# Fitting a minibinder to a GNAT acetyltransferase

Let's begin with a phenylalanine. It sits beside a tryptophan in a loop of our target, a GNAT family N-acetyltransferase from Alphaproteobacteria, and the tail of our 81-residue minibinder gathers around it.

Here is the target: MPLEMLPPGMVAALVTYLEMTERPSPPSRPAMSPLKLARWSKAEPERYRALFRRVGEPWLWFSRLVMDDDALTAIIHHPDVHVHAVTNRSGAELGLLELDFREHGECELAYFGLVPEMTGRGHGKWLMQRALSLAWTDNIRRVHVHTCTLDHPAALDFYRAHGFAPYARAVESFADPRVAGILPETAAPGLPLIGQVRASSR

And here is the starting binder: MSLEEVLREAGREDLIEKLEAFIRDPDASKLEIARVFYRIYQIIERNPEALREFEEIGRKYLGDDKSEHVSSIFSLLGSRR

A model of the two together, with the target as the first chain:
């Protein structure tokens, strides 16, 4: 199939799946940050959703927002799903790190991100080093992540620089969550909205 | 199994009533509707007959000119993004 037109209101992304099958050597120069991780084992749904929106809206993250409270807590309260908020000294919540251990022997970096105002300042390298330290427990043989062309343009190179190797590729297409009314029209300012959101009952 | 039979077995026949109420309410939140769709999808995702029936119900309530929107919502429900 050469070129295919997407219907108005749809987006598509090229997804790259990456993995690490050996625990990396400790960094020779550990990244430093005044930021901290706060473990959220029983976060209230709307607290999680607020952080998920703040971190993920620039990149069209939406799947956790279409889950009701029961569906969401079945994941984020699961003992093998480790949710961490990135916080500063005042307690502001500035990033999300979610590690999924539910598949035996594996850890997925399910969500990894900082709010836009915290990007480009070295905190991502710090967060990745923390994530890998938390992910590589004794029983883990594989850590994996996926990223796509809707994510930060540096994301793929960032994962590769930290030891993740690409192993698969996919195309995903779906309704633009801004057109579907799940995200505000101001989400993903780097992706032009095509198939305009219509003023209607919510 | 039909959509109704799958939901009845799961004890979630309430979801059909909730969806119908939201569709009839012109002020209903699109996000709340999507959450009901997600919950139904989660229950029926391994049953192709129920899935086809659910997609058809969505088209019926949204009309033919909105059938692309229903298909678009289902594409969102299967994404982990």
């Amino acid at each position: 199939m050469p070129l295919e037109m997407l219907p108005p209101g749809m987006v598509a992304a090229l997804v790259t799946y990456l993995e690490m099958t050996e625990r990396p050597s400790p960094p020779s120069r550990p990244a430093m940050s005044p930021l901290k991780l706060a473990r959220w084992s029983k976060a209230e749904p709307e607290r999680y959703r607020a952080l998920f929106r703040r971190v993920g809206e620039p990149w069209l993250w939406f799947s956790r927002l279409v889950m009701d409270d029961d569906a969401l807590t079945a994941i984020i309260h699961h003992p093998d799903v480790h949710v961490h908020a990135v916080t500063n000294r005042s307690g502001a919540e500035l990033g999300l790190l979610e590690l999924d251990f539910r598949e035996h022997g594996e850890c997925e970096l399910a969500y990894f991100g900082l709010v836009p105002e915290m990007t480009g300042r070295g905190h991502g390298k710090w967060l990745m080093q923390r994530a890998l330290s938390l992910a590589w427990t004794d029983n883990i043989r594989r850590v994996h992540v996926h990223t796509c062309t809707l994510d930060h343009p540096a994301a793929l190179d960032f994962y590769r620089a930290h030891g993740f190797a690409p192993y698969a590729r996919a195309v995903e297409s779906f309704a633009d969550p801004r057109v579907a009314g799940i995200l505000p029209e101001t989400a993903a300012p780097g992706l032009p909205l095509i198939g305009q959101v219509r003023a209607s009952s919510r | 199994m039909s959509l109704e039979e799958v939901l009845r077995e799961a004890g979630r026949e309430d979801l059909i009533e909730k969806l119908e109420a939201f569709i009839r309410d012109p002020d209903a939140s699109k996000l709340e509707i999507a959450r009901v769709f997600y919950r139904i999808y989660q229950i029926i995702e391994r049953n192709p007959e129920a899935l086809r029936e659910f997609e058809e119900i969505g088209r019926k309530y949204l009309g033919d000119d909105k059938s692309e929107h229903v298909s678009s919502i289902f594409s969102l429900l299967g994404s982990r993004r």

That phenylalanine is target Phe62, met by Leu76 in the binder's fifth helix and by Ser79 and Arg81 in its tail. The binder's third helix, meanwhile, lies along the target from Leu65 to Asp68 and reaches Gly181 and Ile182.

We build each variant on the running best, initially the starting binder. Every structure is a computer prediction, and every outcome is calculated from its interface rather than measured.

## 1. Gln42Glu

Gln42Glu, in the third helix, leaves predicted binding about the same. The glutamine only grazes target Ala71, and the glutamate finds no lasting partner, so the added charge seems to matter little here. We keep the starting binder.

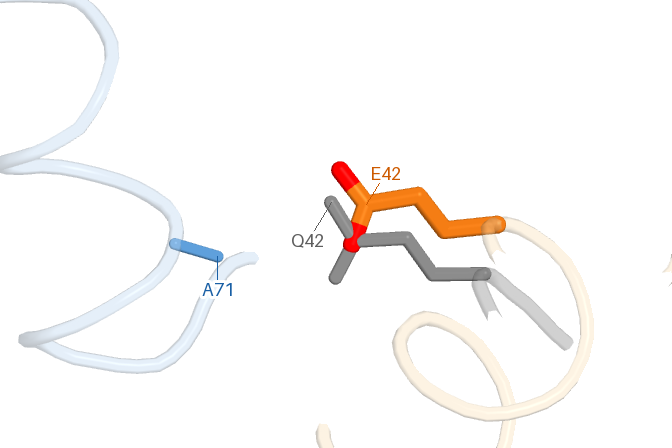
Gln42Glu beside target Ala71, with the old side chain gray, the new one orange and the target blue. These views use one predicted model apiece and draw its polar contacts as dashes; only those that persist from model to model count as bonds in the text.

## 2. Pro26Thr and Arg81Tyr

Pro26Thr with Arg81Tyr is roughly level by the score, and neither is kept. Binder position 26, in a loop, has no steady contact either way. At the tail's tip, tyrosine trades arginine's salt bridge to target Asp151 for hydrogen bonds to Asp151 and Trp61, and spreads onto Trp59, Leu60 and Phe174. Broader packing may offset the lost charge pair.

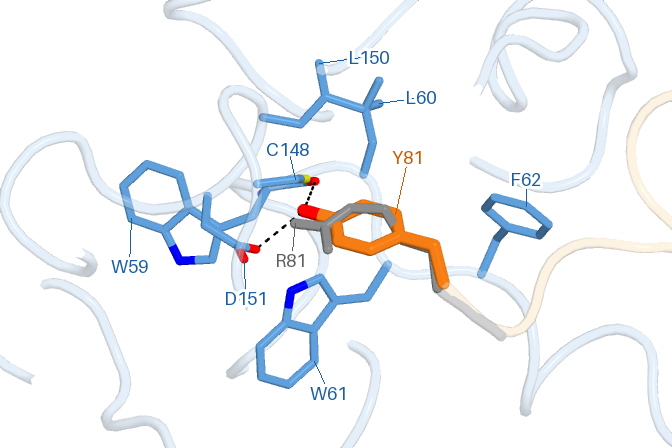
Arg81Tyr among target Trp59, Trp61, Phe62 and Asp151.

## 3. Arg35Asp and Ile73Gln

Arg35Asp with Ile73Gln is predicted to impair binding severely. In the third helix, Arg35 hydrogen-bonds to the backbone of target Leu65 and rests on Val66 and Met67. Target Arg49 and Arg53 might seem to invite an acid, but Asp68 is nearby too. Binder Ile73, in the fifth helix, has no steady target contact and could support the fold. This variant cannot be placed reliably on the target, so the cause stays uncertain, and we drop both.

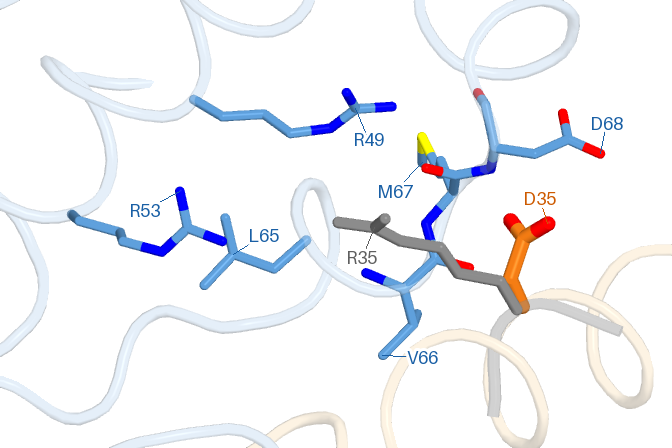
Arg35Asp laid onto the earlier design's pose, near target Arg49, Arg53, Leu65 and Asp68.

## 4. Lys30Ser

With Lys30Ser, the modelled interaction is essentially unchanged. Both side chains lie against target Gly181 from the third helix, and serine adds a hydrogen bond to the backbone of Ala180. A new hydrogen bond need not pay, since its partners give up bonds to water. The running best stands.

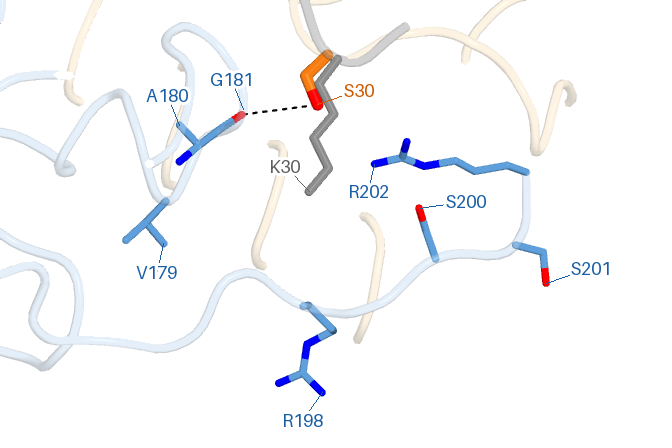
Lys30Ser near target Ala180, Gly181 and Arg198.

## 5. Lys30Ser and Leu62Ala

Lys30Ser together with Leu62Ala is predicted to stabilize the complex. Serine again bonds to the backbone of target Ala180, while binder position 62, in the fourth helix, has no steady target contact before or after. Since serine alone changes little, the alanine appears to matter, by itself or in combination, though the contacts don't say how. We carry both forward.

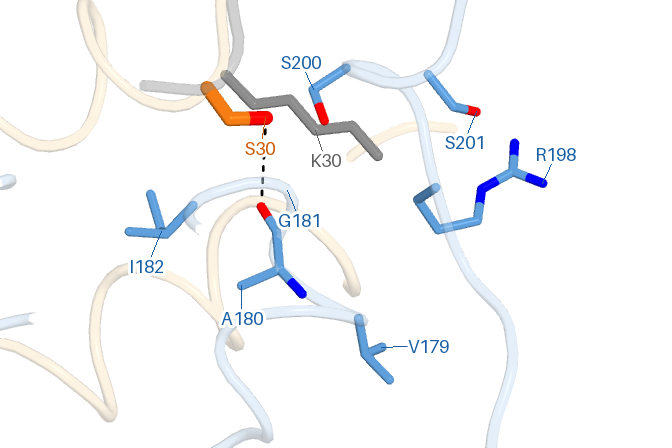
Lys30Ser with target Ala180, Gly181, Ile182 and Arg198.

## 6. Tyr38Trp and Arg80Tyr

Tyr38Trp with Arg80Tyr is inferior by the score. In the third helix, tryptophan covers the same target residues as Tyr38: Val66, Met67 and Ala71. In the tail, Tyr80 leans on target Phe62 and Ser63, giving up the salt bridge to Glu108 and its backbone's bonds to Ser63 and Tyr111. Binder Ser75 and Ser79 lose hydrogen bonds too. That disrupted network is a plausible cause, though neither mutation is tested alone, and neither stays.

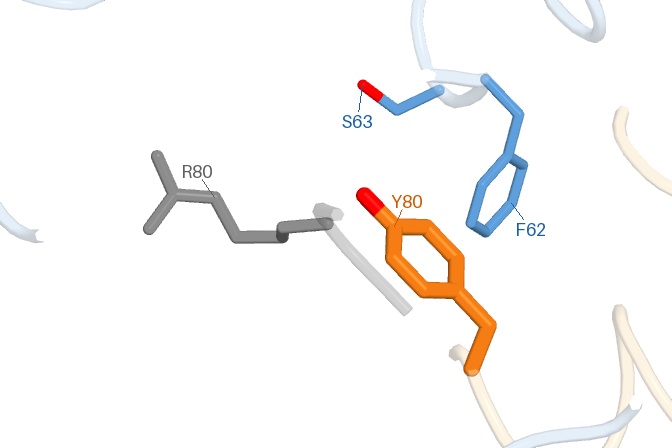
Arg80Tyr by target Phe62 and Ser63, with the old binder laid onto the new pose.

## 7. Ser79Ala

Make Ser79Ala, and the modelled interaction gets weaker. Alanine still touches target Phe62 and adds Phe174, but it has no hydroxyl to offer Glu172. The backbone of binder Arg80 turns to that glutamate, leaving target Ser63 and Tyr111. So the serine, which we keep, may hold the tail in register.

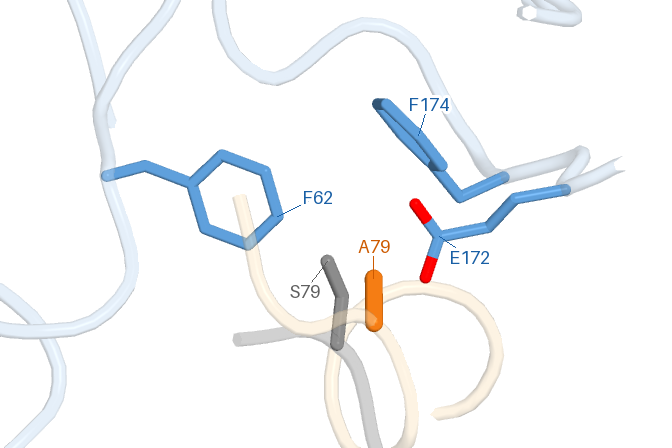
Ser79Ala beside target Phe62, Glu172 and Phe174.

## 8. Leu76Phe

Leu76Phe is predicted to destabilize the complex greatly. Leucine sits against target Phe62 and Phe174, and the ring keeps those while reaching Ala175, Pro177, Ala180 and Ile182. Notice that touching more need not mean fitting better. Perhaps the rigid ring crowds the site, though the contacts alone don't explain the loss. Leucine stays.

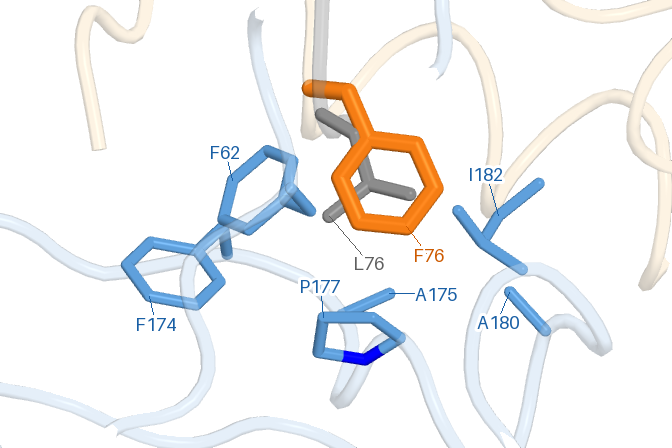
Leu76Phe among target Phe62, Phe174, Pro177 and Ile182.

## 9. Leu31Tyr and Arg80Asn

Combining Leu31Tyr and Arg80Asn is predicted to impair binding. In the third helix, tyrosine gains a bond to the backbone of target Ile182 but leaves Leu65. Asparagine preserves the tail's backbone bonds to target Ser63 and Tyr111 but, being neutral, cannot form the salt bridge to Glu108. Either loss could matter, and we discard the pair.

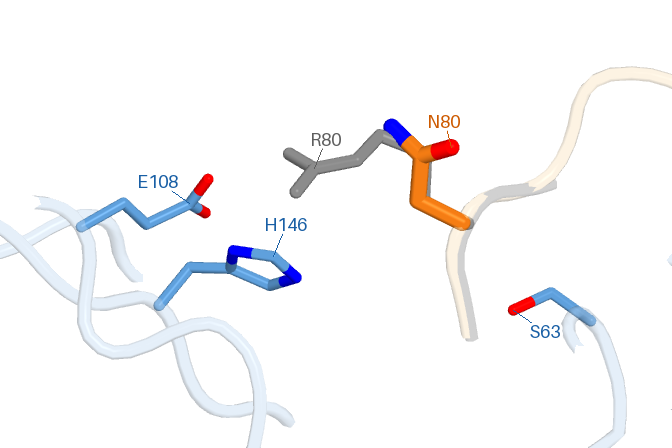
Arg80Asn near target Ser63, Glu108 and His146.

## 10. Ser75Trp and Ser79His

The variant with Ser75Trp and Ser79His is inferior by the score. In the fifth helix, tryptophan replaces a hydrogen bond to the backbone of target Ala175 with simple packing. Histidine still bonds to target Glu172 and adds the backbone of Ser173, but binder Leu76 loses target Phe174. The extra bulk may disturb the neighboring fit, and both serines remain.

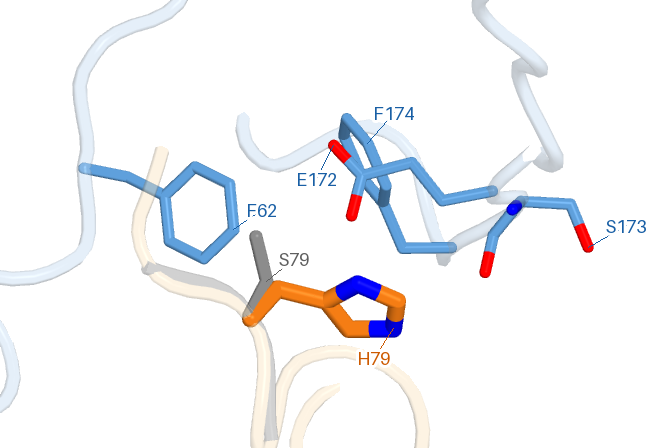
Ser79His with target Phe62, Glu172, Ser173 and Phe174.

## 11. Ile44Thr

Ile44Thr is predicted to improve binding. Neither residue at this third-helix position makes lasting contact with the target. Elsewhere, binder His69 gains a hydrogen bond to the backbone of target Ala180, suggesting an indirect effect. That bond also appears in variants 9 and 10, however, so it is no guarantee of a gain. Thr44 joins the running best.

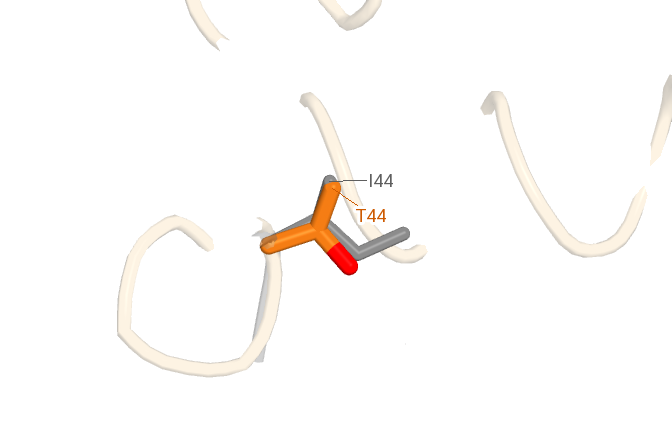
Ile44Thr, with no target residue close enough to draw.

## 12. Ser79Ala

Ser79Ala, now alongside Thr44, is again predicted to destabilize the complex. The side-chain bond to target Glu172 disappears, and the backbone of binder Arg80 once more leaves target Ser63 and Tyr111 for Glu172. The repetition supports an organizing role for the hydroxyl, and we retain serine.

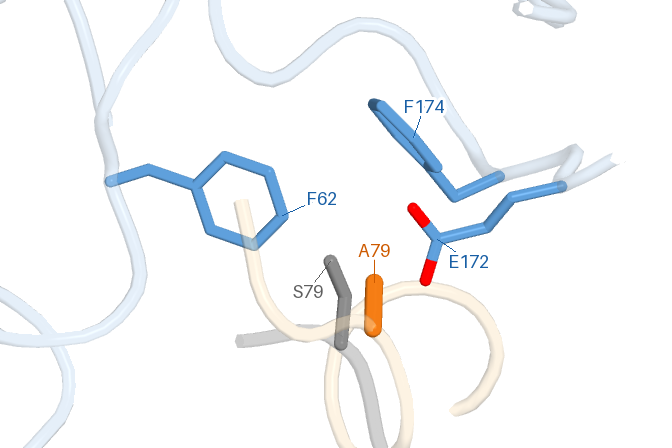
Ser79Ala amid target Phe62, Glu172 and Phe174.

## 13. Ser75Leu and Arg80His

Under Ser75Leu and Arg80His, the modelled interaction gets much weaker. Leucine cannot supply serine's bond to target Ala175 and only brushes the surface. With histidine, the tail loses its salt bridge to target Glu108 and its backbone bond to Tyr111. Both positions surrender polar contacts for little apparent return, so either may contribute. Neither is kept.

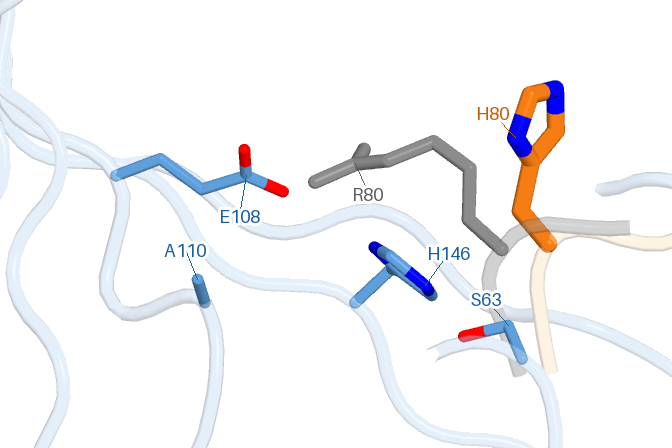
Arg80His near target Ser63, Glu108, Ala110 and His146.

## 14. Ile57Tyr and Ser72Gln

Ile57Tyr with Ser72Gln is superior by the score. Binder position 57, in the fourth helix, has no steady target partner in either form. In the fifth helix, Ser72 touches target Ala180, whereas the longer glutamine spans Ala175 as well. That reach may help, but we cannot separate it from the tyrosine's effect. Both go forward.

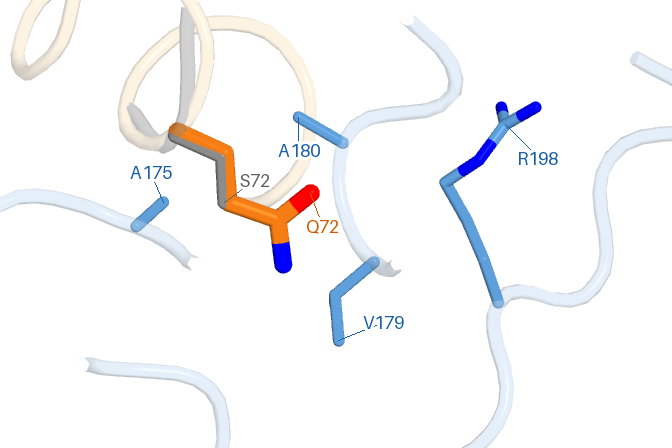
Ser72Gln beside target Ala175, Val179, Ala180 and Arg198.

## 15. Leu31Phe and Gln72Leu

Leu31Phe plus Gln72Leu is predicted to impair binding sharply. Phenylalanine keeps target Ile182 but loses Leu65, just as tyrosine does. Binder Leu72 holds target Ala175 but lets go of Ala180, and binder Ser75 parts from target Phe174. A new salt bridge from binder Glu68 to target Arg198 apparently cannot compensate. We leave this pair behind.

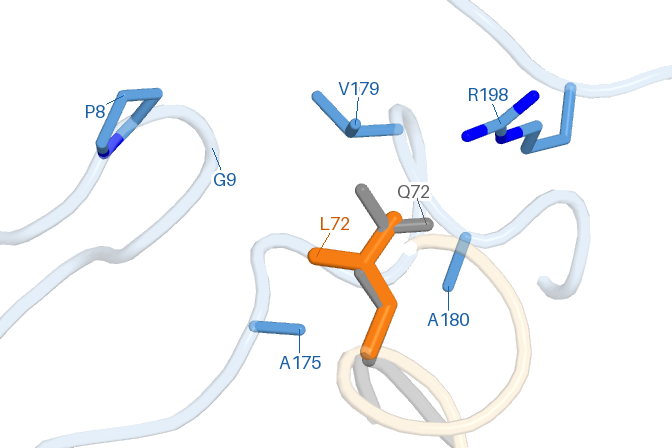
Gln72Leu with target Ala175, Val179, Ala180 and Arg198.

## 16. Gln72Val

Gln72Val by itself is far inferior by the score. Valine still touches target Ala175 and Ala180, yet binder His69 loses its bond to Ala180, and binder Ser75 and Arg39 lose packing against target Phe174 and Asp68, respectively. A short side chain branched near the backbone suits a helix less well and may alter how this one sits. Glutamine stays.

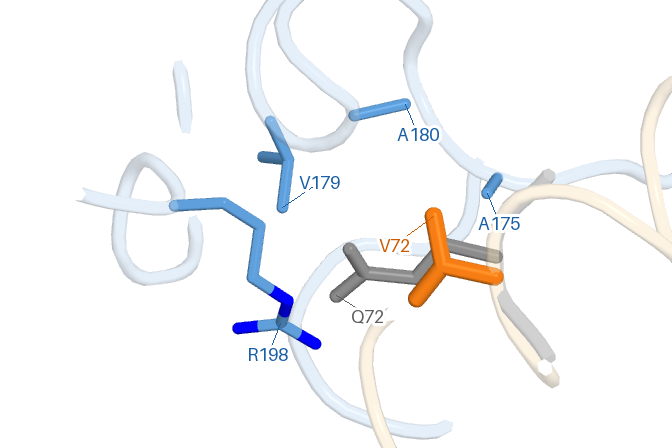
Gln72Val near target Ala175, Val179, Ala180 and Arg198.

## 17. Ala34Ile and Glu68Asp

With Ala34Ile and Glu68Asp, the modelled interaction weakens. Isoleucine adds target Ile182 to alanine's contact with Val66, but its third-helix neighbors slip: binder Ser30 loses target Ala180 and Gly181, and binder Leu31 loses target Leu65. The larger residue may act as a wedge. Binder position 68, in the fifth helix, has no steady contact either way, though we cannot rule it out. Both are dropped.

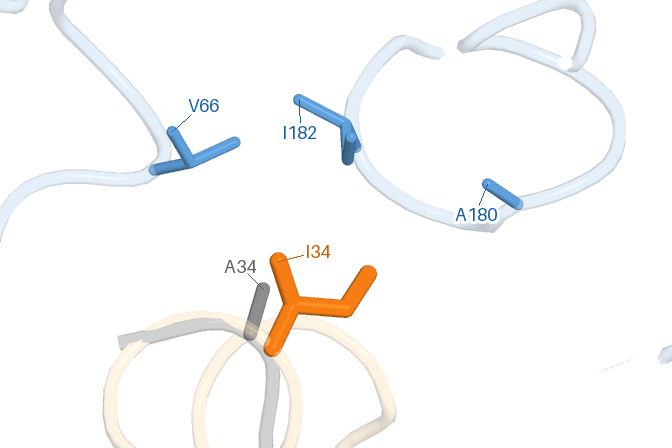
Ala34Ile among target Val66, Ala180 and Ile182.

## 18. Arg39Ile and Gln72Thr

Arg39Ile with Gln72Thr is predicted to destabilize the complex substantially. In the third helix, isoleucine still touches target Asp68 but forfeits the salt bridge. Threonine, branched like valine, keeps target Ala175 and Ala180, while binder His69 and Ser75 suffer the same losses as with valine. The binder also shifts on the target. Both mutations may contribute, and neither is kept.

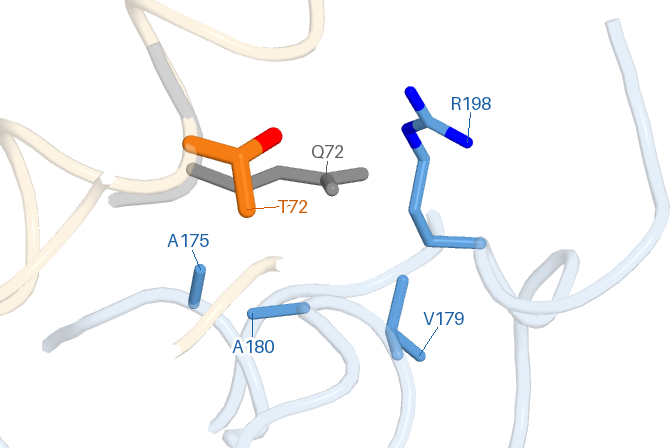
Gln72Thr beside target Ala175, Val179, Ala180 and Arg198.

## What this target wants

Our overall best is variant 14, carrying Lys30Ser, Ile44Thr, Ile57Tyr, Leu62Ala and Ser72Gln. It is far superior to the start by the score, and its interface is predicted with confidence.

Its sequence is: MSLEEVLREAGREDLIEKLEAFIRDPDASSLEIARVFYRIYQITERNPEALREFEEYGRKYAGDDKSEHVSQIFSLLGSRR

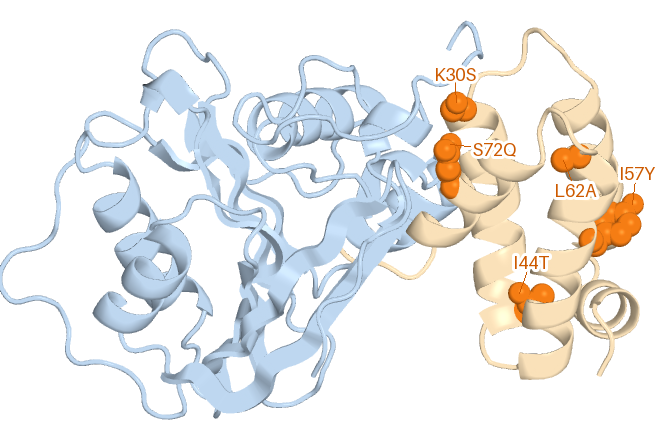
The final complex, with the target pale blue, the binder pale orange and side chains that differ from the start as orange spheres.

So what do the predictions favor? In the binder's tail, they favor serine at 79 bonding to target Glu172, and arginine at 80 pairing with target Glu108 while its backbone meets Ser63 and Tyr111. Binder position 81 appears to accept arginine or tyrosine, each combining packing with a polar bond to target Asp151.

In the fifth helix, they favor a long, polar glutamine at 72, a small hydrogen-bonding serine at 75, and leucine at 76 against target Phe62 and Phe174. In the third, the favored design has small residues at 30 and 34, leucine at 31 and tyrosine at 38 for packing, and arginines at 35 and 39 for the target's backbone and Asp68. Several of these preferences rest on paired mutations and are tentative. Positions without target contacts deserve attention too, as Ile44Thr shows.

The predictions most directly discourage alanine at binder position 79, phenylalanine at 76 and valine at 72. More cautiously, they argue against rings at 31, added bulk at 34 or 75, and giving up the arginines at 35, 39 and 80.